# A minibinder against the cyanophage Pam3 baseplate plug protein gp18

The most distinctive residue of this site was the methionine at the very start of the target chain, lying beside the helix near its other end. The target was the gp18 domain-containing baseplate plug protein of cyanophage Pam3, and the binder was a miniprotein of 81 residues. Every structure and every effect on binding described here came from a computer model, and none was measured.

The target sequence: MQLVQISAVPSQQFSIPLGGNNYDIKLYSIDGAMAYDLDINSQRLDNNGVWLISGFKMFNDVPLLVYRSQEVNGNLLLQISEDEIPDYTRFGLSQFLYYLTASEAEAYRTVTDL

The starting binder: RKYKILNVEYDEEEDTYTLDVEHKKKGKIKIEAKIKKDNSAELYVYVGGKESKIESPNIAAIKKMLSLINKEFKEALKQKQ

In silico complex, binder last:
Amino acid sequence: MQLVQISAVPSQQFSIPLGGNNYDIKLYSIDGAMAYDLDINSQRLDNNGVWLISGFKMFNDVPLLVYRSQEVNGNLLLQISEDEIPDYTRFGLSQFLYYLTASEAEAYRTVTDL
Amino acid sequence: RKYKILNVEYDEEEDTYTLDVEHKKKGKIKIEAKIKKDNSAELYVYVGGKESKIESPNIAAIKKMLSLINKEFKEALKQKQ
């Protein structure tokens, strides 16, 4: 897994190359919860500006690309080491965002889908 | 859950946790978590002889994944650390 550096701030947006693809990521707080928007290789430019994923809530141990069919080029996973919900004040302390390759995402799904 | 745990072991020499599972649909699954000297870890998953692998820069992420499987394995990991 590759650590995706994220800041302990209520809202952030950045672009990062992961596994040969460009990921555009927004992380933001809504009503005390964390949400995200996600796009890959600027697909929104061919989709009327609509991001691949918009307004989804972050959950511990739930990959950001929800469907296995979306994992052909990998996935993103928030890992929380404490008994916490996703919380921007904990990013980089007890909450870490990882990129998983397609093979790693397969292994993760096998373990967590038991 | 549609599985049963066949074996849980720790190899102190290789610093490796092994979990053997019999899954009703998927058959035998072997999971090996190898802890490296730099506190990084590797997780190997075998389903019907097909291997997949997670390389983690942080062992805590691997331990978290394993703890989701079974309470007894979670307890074993705590005692070994």

At the outset, the binder's fifth strand ran along target M1 and the helix containing target A107. The binder's own helix reached target D61, Y108 and V111. Each candidate was built on the best design so far, the template, and compared with it.

## The binder's helix and the rim of the site

We begin with K to Q at position 53 and I to W at position 69, a candidate predicted to bind far more weakly. Binder K53 had only grazed the target helix, while I69 had rested against target V111 and L114. The model could no longer place the binder reliably. Tryptophan may have been too bulky, but either mutation could have been responsible.

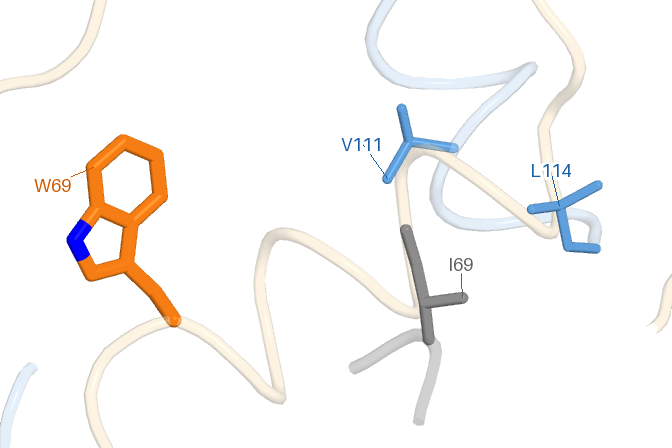
I to W at position 69, laid onto the template's pose near target V111 and L114, with the old side chain gray, the new one orange and target residues blue. Throughout, dashed lines are the polar contacts of just the one model drawn; the description keeps to bonds found in a majority of the models.

I to V at position 69 left predicted binding essentially unchanged. The shorter valine lost steady contact with target V111 and L114, which suggested that this packing contributed little. The template stayed.

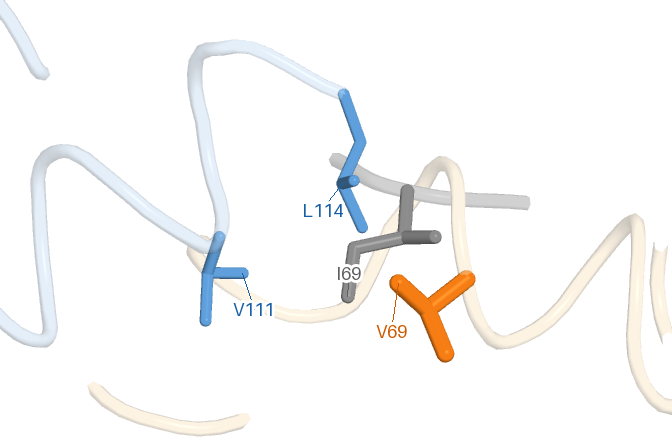
I to V at position 69, with target V111 and L114.

Pairing K to E at position 26 with L to R at position 68 was predicted to diminish binding sharply. Binder K26 had skimmed target D113, and L68 had leaned on target D61. Arginine might have paired with that aspartate, while glutamate risked repulsion from target D113, but no dependable complex emerged to show either effect.

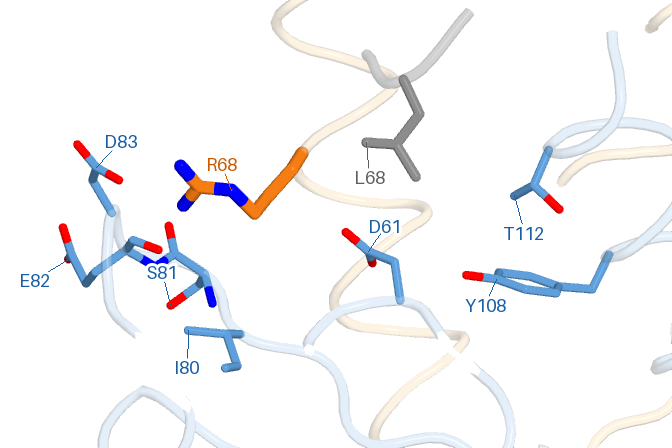
L to R at position 68, laid onto the template's pose near target D61, Y108 and T112.

## The fifth strand and its neighbours

With K to Y at position 50, the binder was predicted to bind more weakly. Neither side chain touched the target consistently, so direct contacts offered no explanation.

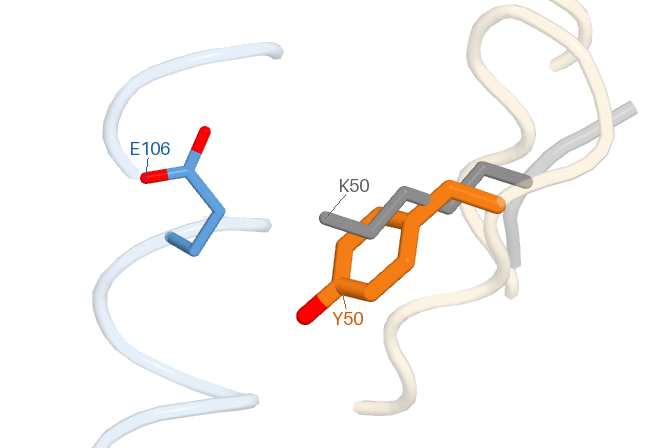
K to Y at position 50, with target E106.

K to A at position 50 was also predicted to diminish binding, again without steady contact. Since large and small replacements both lost ground, the missing positive charge was a plausible cause. Lysine may have been attracted from a distance to acidic residues such as target E106.

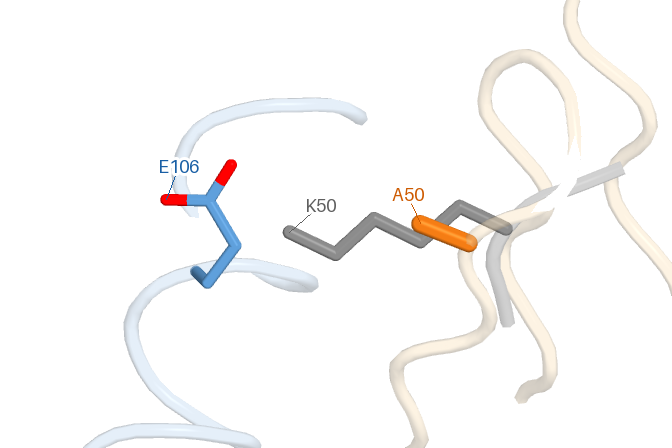
K to A at position 50, with target E106.

A candidate combining L to Y at position 43 with S to L at position 52 was predicted to bind more weakly. Binder Y43 lost the leucine's faint touch on target V111, while L52 extended the serine's contact with target A107 to S103 and E106. Binder M65 gained target V111 but left M1, binder I54 left target Y108, and binder L68 left target D61. Wider coverage at one spot had apparently come at a cost elsewhere.

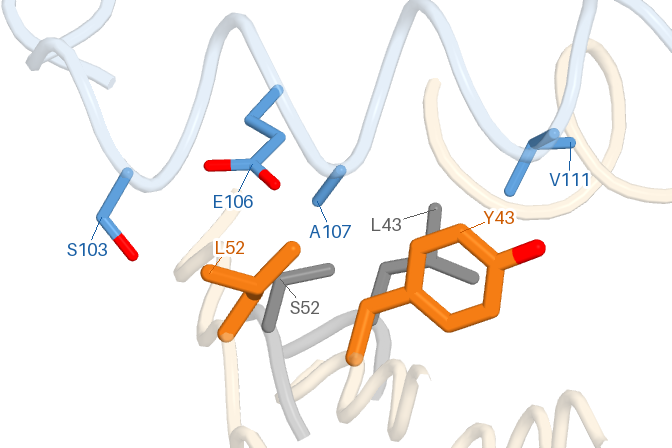
S to L at position 52 and L to Y at position 43, with target S103, E106, A107 and V111.

E to L at position 55 was predicted to diminish binding severely, and the docking became uncertain. The backbone of binder E55 had hydrogen-bonded to target E104 and to the backbone of target M1. Leucine has the same backbone groups, so those bonds alone did not explain the loss. Perhaps the glutamate's charge suited the target's amino terminus.

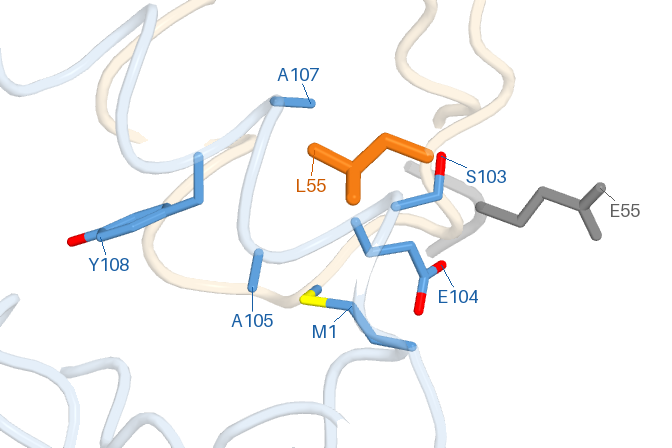
E to L at position 55, laid onto the template's pose near target M1 and E104.

Next came K to R at position 53 with I to L at position 54, predicted to bind more weakly. Arginine brushed the target helix just as lysine had. Binder L54 kept target M1 and E104 but lost A107 and Y108, and binder M65 slipped off target M1. This pointed to isoleucine's branching as the better fit, although the mutations were not separated.

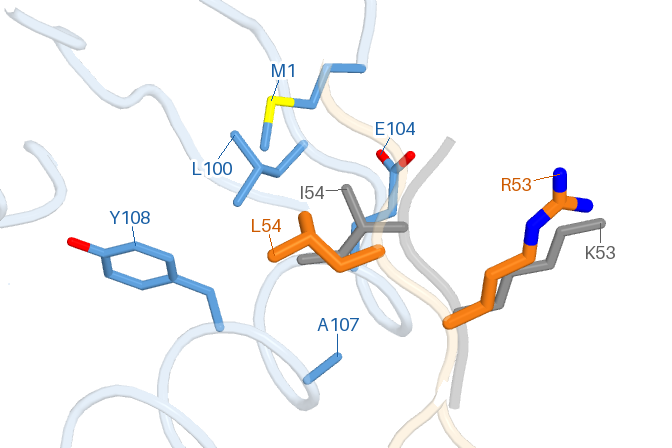
I to L at position 54 and K to R at position 53, with target M1, E104, A107 and Y108.

## Around target M1, Y108 and the helix end

A to Q at position 61 was predicted to diminish binding. The binder's alanine had scarcely reached target M1, Q79 and Y98, whereas glutamine pressed against them and hydrogen-bonded to Q79. Farther along, however, binder L68 lost target D61 and binder I69 lost target V111. The longer side chain may have propped the binder's helix away.

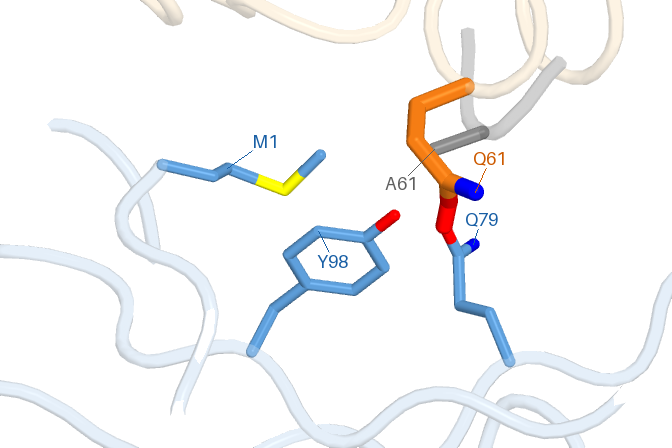
A to Q at position 61, with target M1, Q79 and Y98.

Making both I to W at position 54 and K to F at position 64 gave a candidate predicted to bind much more weakly, with no trustworthy placement. Binder I54 had nestled among target M1, E104, A107 and Y108, where tryptophan probably lacked room. Phenylalanine also could not reproduce binder K64's salt bridge to target D61 or its hydrogen bonds to target N60 and the I80 backbone.

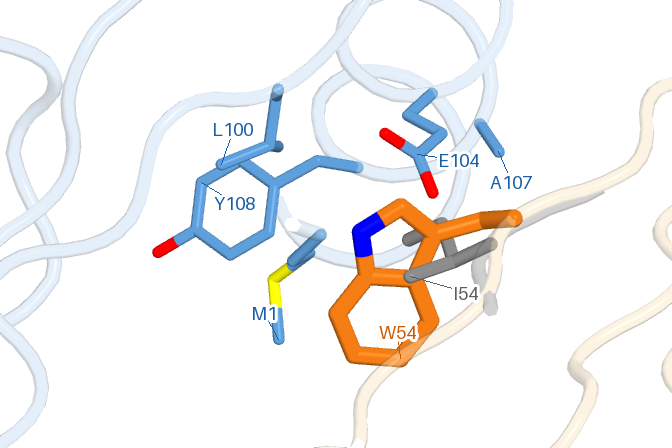
I to W at position 54, laid onto the template's pose near target M1, A107 and Y108.

K to Q at position 53, this time with M to W at position 65, was predicted to diminish binding greatly. Binder M65 had lain against target M1 and Y108, a space that a rigid ring might fit poorly. The model found no convincing arrangement, and because Q53 had also been present in an earlier such case, tryptophan could not take the blame alone.

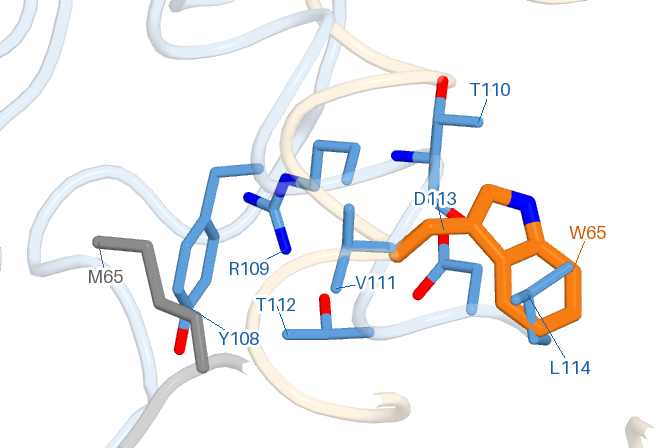
M to W at position 65, laid onto the template's pose near target Y108, V111 and T112.

The combination of Y to L at position 3 and L to F at position 68 was predicted to bind more weakly. Binder F68 kept target D61 and added T112. But binder L3 no longer reached target L114 as tyrosine had, and binder I29 lost target T110. The sheet's losses may have outweighed the helix's gain.

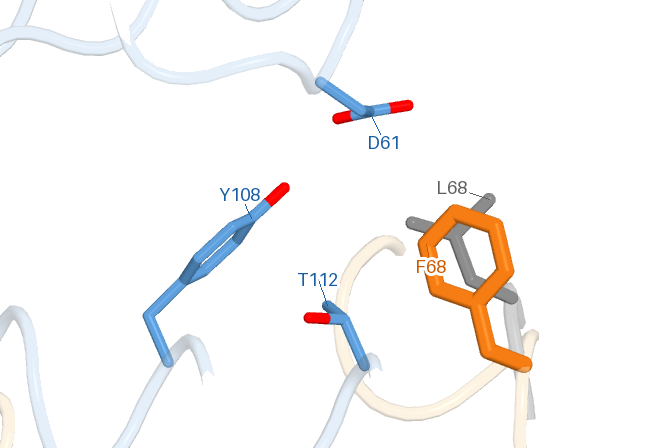
L to F at position 68, with target D61, Y108 and T112.

## The edges of the helical patch

S to N at position 52 was predicted to boost binding. Where serine had packed only against target A107, asparagine also met S103 and E106 and hydrogen-bonded to S103. The earlier leucine had covered the same residues without that bond, so a polar amide seemed well suited to this end of the target helix. This candidate became the template.

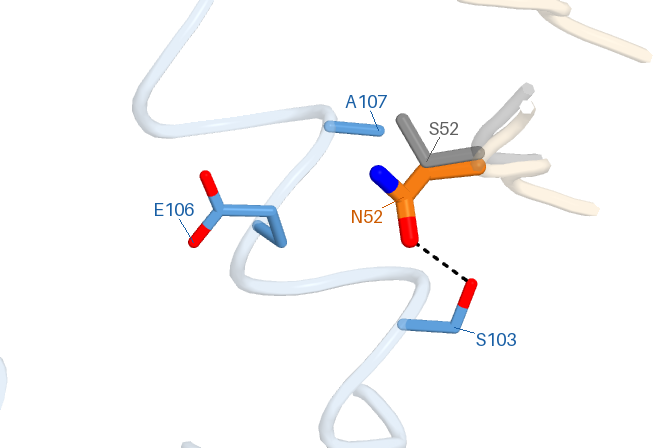
S to N at position 52, with target S103, E106 and A107.

Adding A to R at position 60 and E to L at position 72 gave a candidate predicted to bind more tightly. The contacts hardly explained it. Binder R60 lost the alanine's slight touch on target Q79, binder L72 only grazed target L114 where glutamate had made no steady contact, and binder P57 left target Y98. Both mutations made the binder more positive, which may have suited this acidic target, and both were carried into the template.

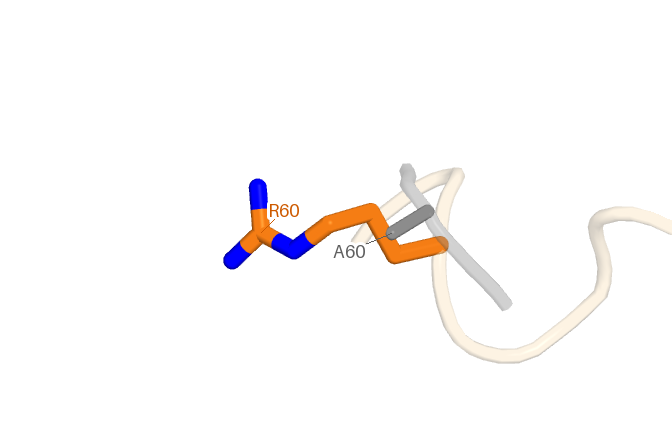
A to R at position 60, with no target residue close enough to be drawn.

## Target D61 and the surrounding surface

E to Y at position 51 together with K to R at position 64 was predicted to diminish binding steeply. Binder E51 had been at the fringe of target S103. In this template, binder K64 lay against target D61 and T112, salt-bridged to the aspartate. Arginine kept the charge, yet the binding mode became unclear, leaving the cause unresolved.

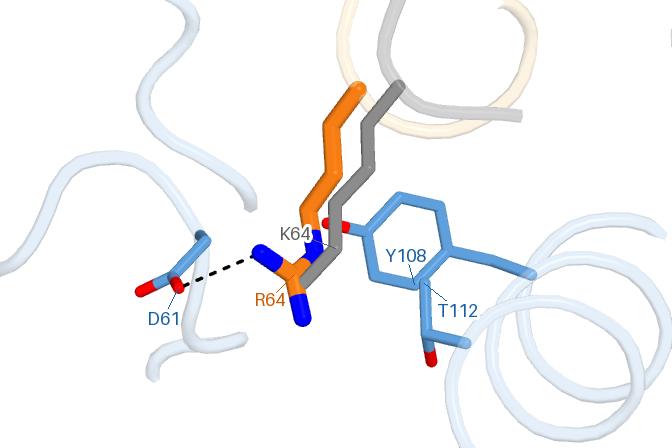
K to R at position 64, with target D61, Y108 and T112.

With Y to R at position 3 and I to Q at position 69, the binder was predicted to bind far more weakly. Binder R3 still met target L114, but Q69 traded target V111 for T112, hydrogen-bonding to its backbone. Binder K53 lost its backbone bond to target S103, binder A61 left target Y98, and binder I62 left target M1. The new polar contact may have favored a poorer overall register.

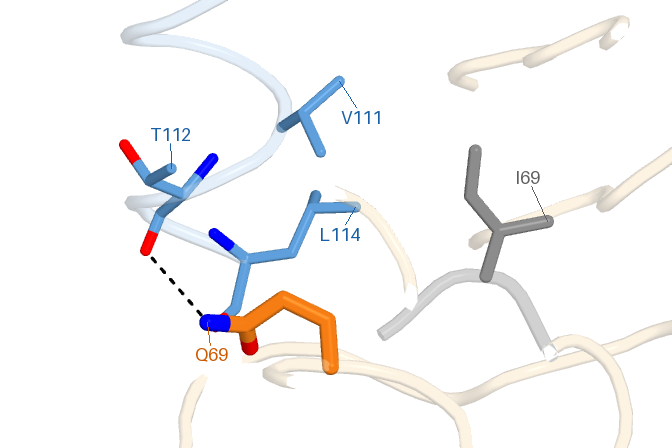
I to Q at position 69, with the old binder laid onto the new pose near target V111, T112 and L114.

K to D at position 63 with K to M at position 64 made no appreciable difference to predicted binding, and neither was kept. Binder D63 lost the lysine's glancing contact with target S81. Binder M64 gave up the salt bridge but packed against target D61, Y108 and T112, so its long, flexible chain may have compensated.

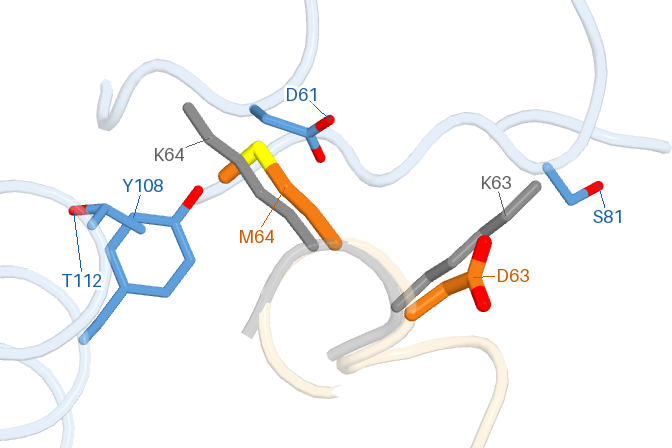
K to M at position 64 and K to D at position 63, with target D61, S81, Y108 and T112.

S to L at position 56 was predicted to diminish binding markedly. Leucine turned a marginal touch on target M1 into real packing, and binder P57 regained target Y98. These gains did not explain the outcome, though serine may have better supported the turn leaving the strand.

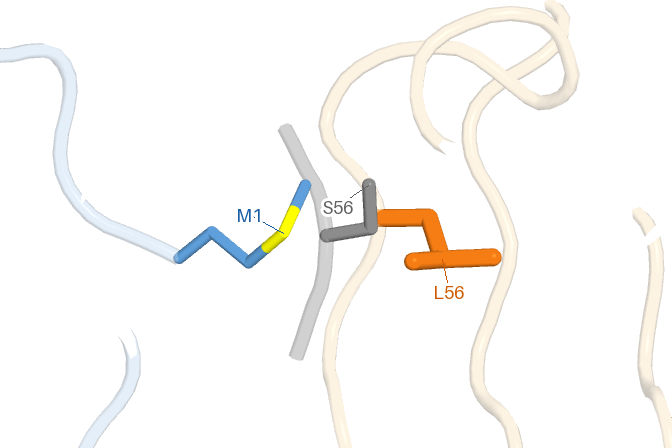
S to L at position 56, with target M1.

A candidate with K to N at position 64 and L to D at position 68 was predicted to bind much more weakly. Binder N64 lost the salt bridge and merely skimmed target D61 and Q79. Binder D68 lost the leucine's hold on target V111 and probably brought an unwelcome negative charge near target D61.

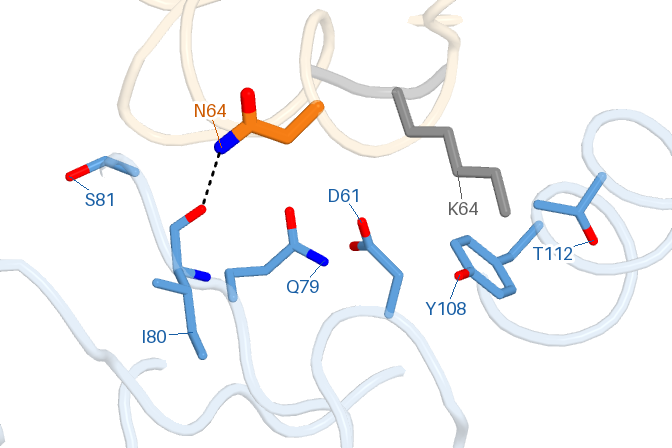
K to N at position 64, with target D61, Q79 and Y108.

## What the target asked of a binder

The best design carried S to N at position 52, A to R at position 60 and E to L at position 72. It was predicted to bind far more tightly than the start, with a confidently modelled interface.

Its sequence: RKYKILNVEYDEEEDTYTLDVEHKKKGKIKIEAKIKKDNSAELYVYVGGKENKIESPNIRAIKKMLSLINKLFKEALKQKQ

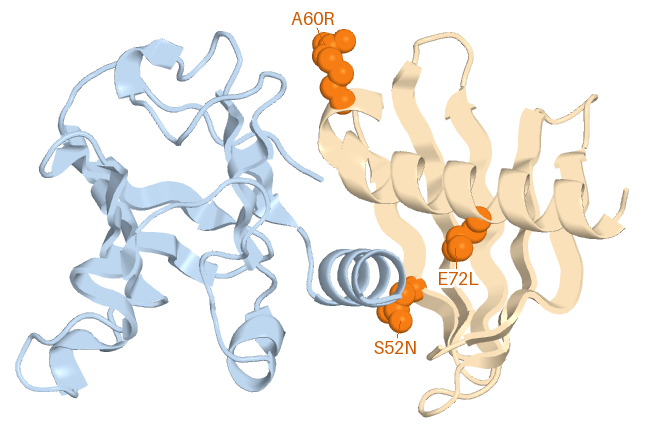
The final complex, with the target pale blue, the binder pale orange and the side chains that differ from the start as orange spheres.

The predictions favored a core of moderately sized hydrophobic side chains. Binder I54 and I62 met target M1 and Y108, while binder I31, M65, L68 and I69 gathered around target V111. Binder V45, I29 and Y3 followed the target from A107 through T110 to L114.

At the edges, they favored asparagine at binder position 52 for target S103, and glutamate at 55, whose backbone bonded to target M1 and E104. They preferred lysine at 50, small residues at 56 and 61, a long, flexible lysine or methionine at 64, and the pairing of R60 with L72.

They argued against tryptophan in the core and polar residues at 68 or 69, although those were tested only alongside other mutations. Above all, they gave no support to adding contacts for their own sake, since several candidates gained contacts and were still predicted to bind more weakly.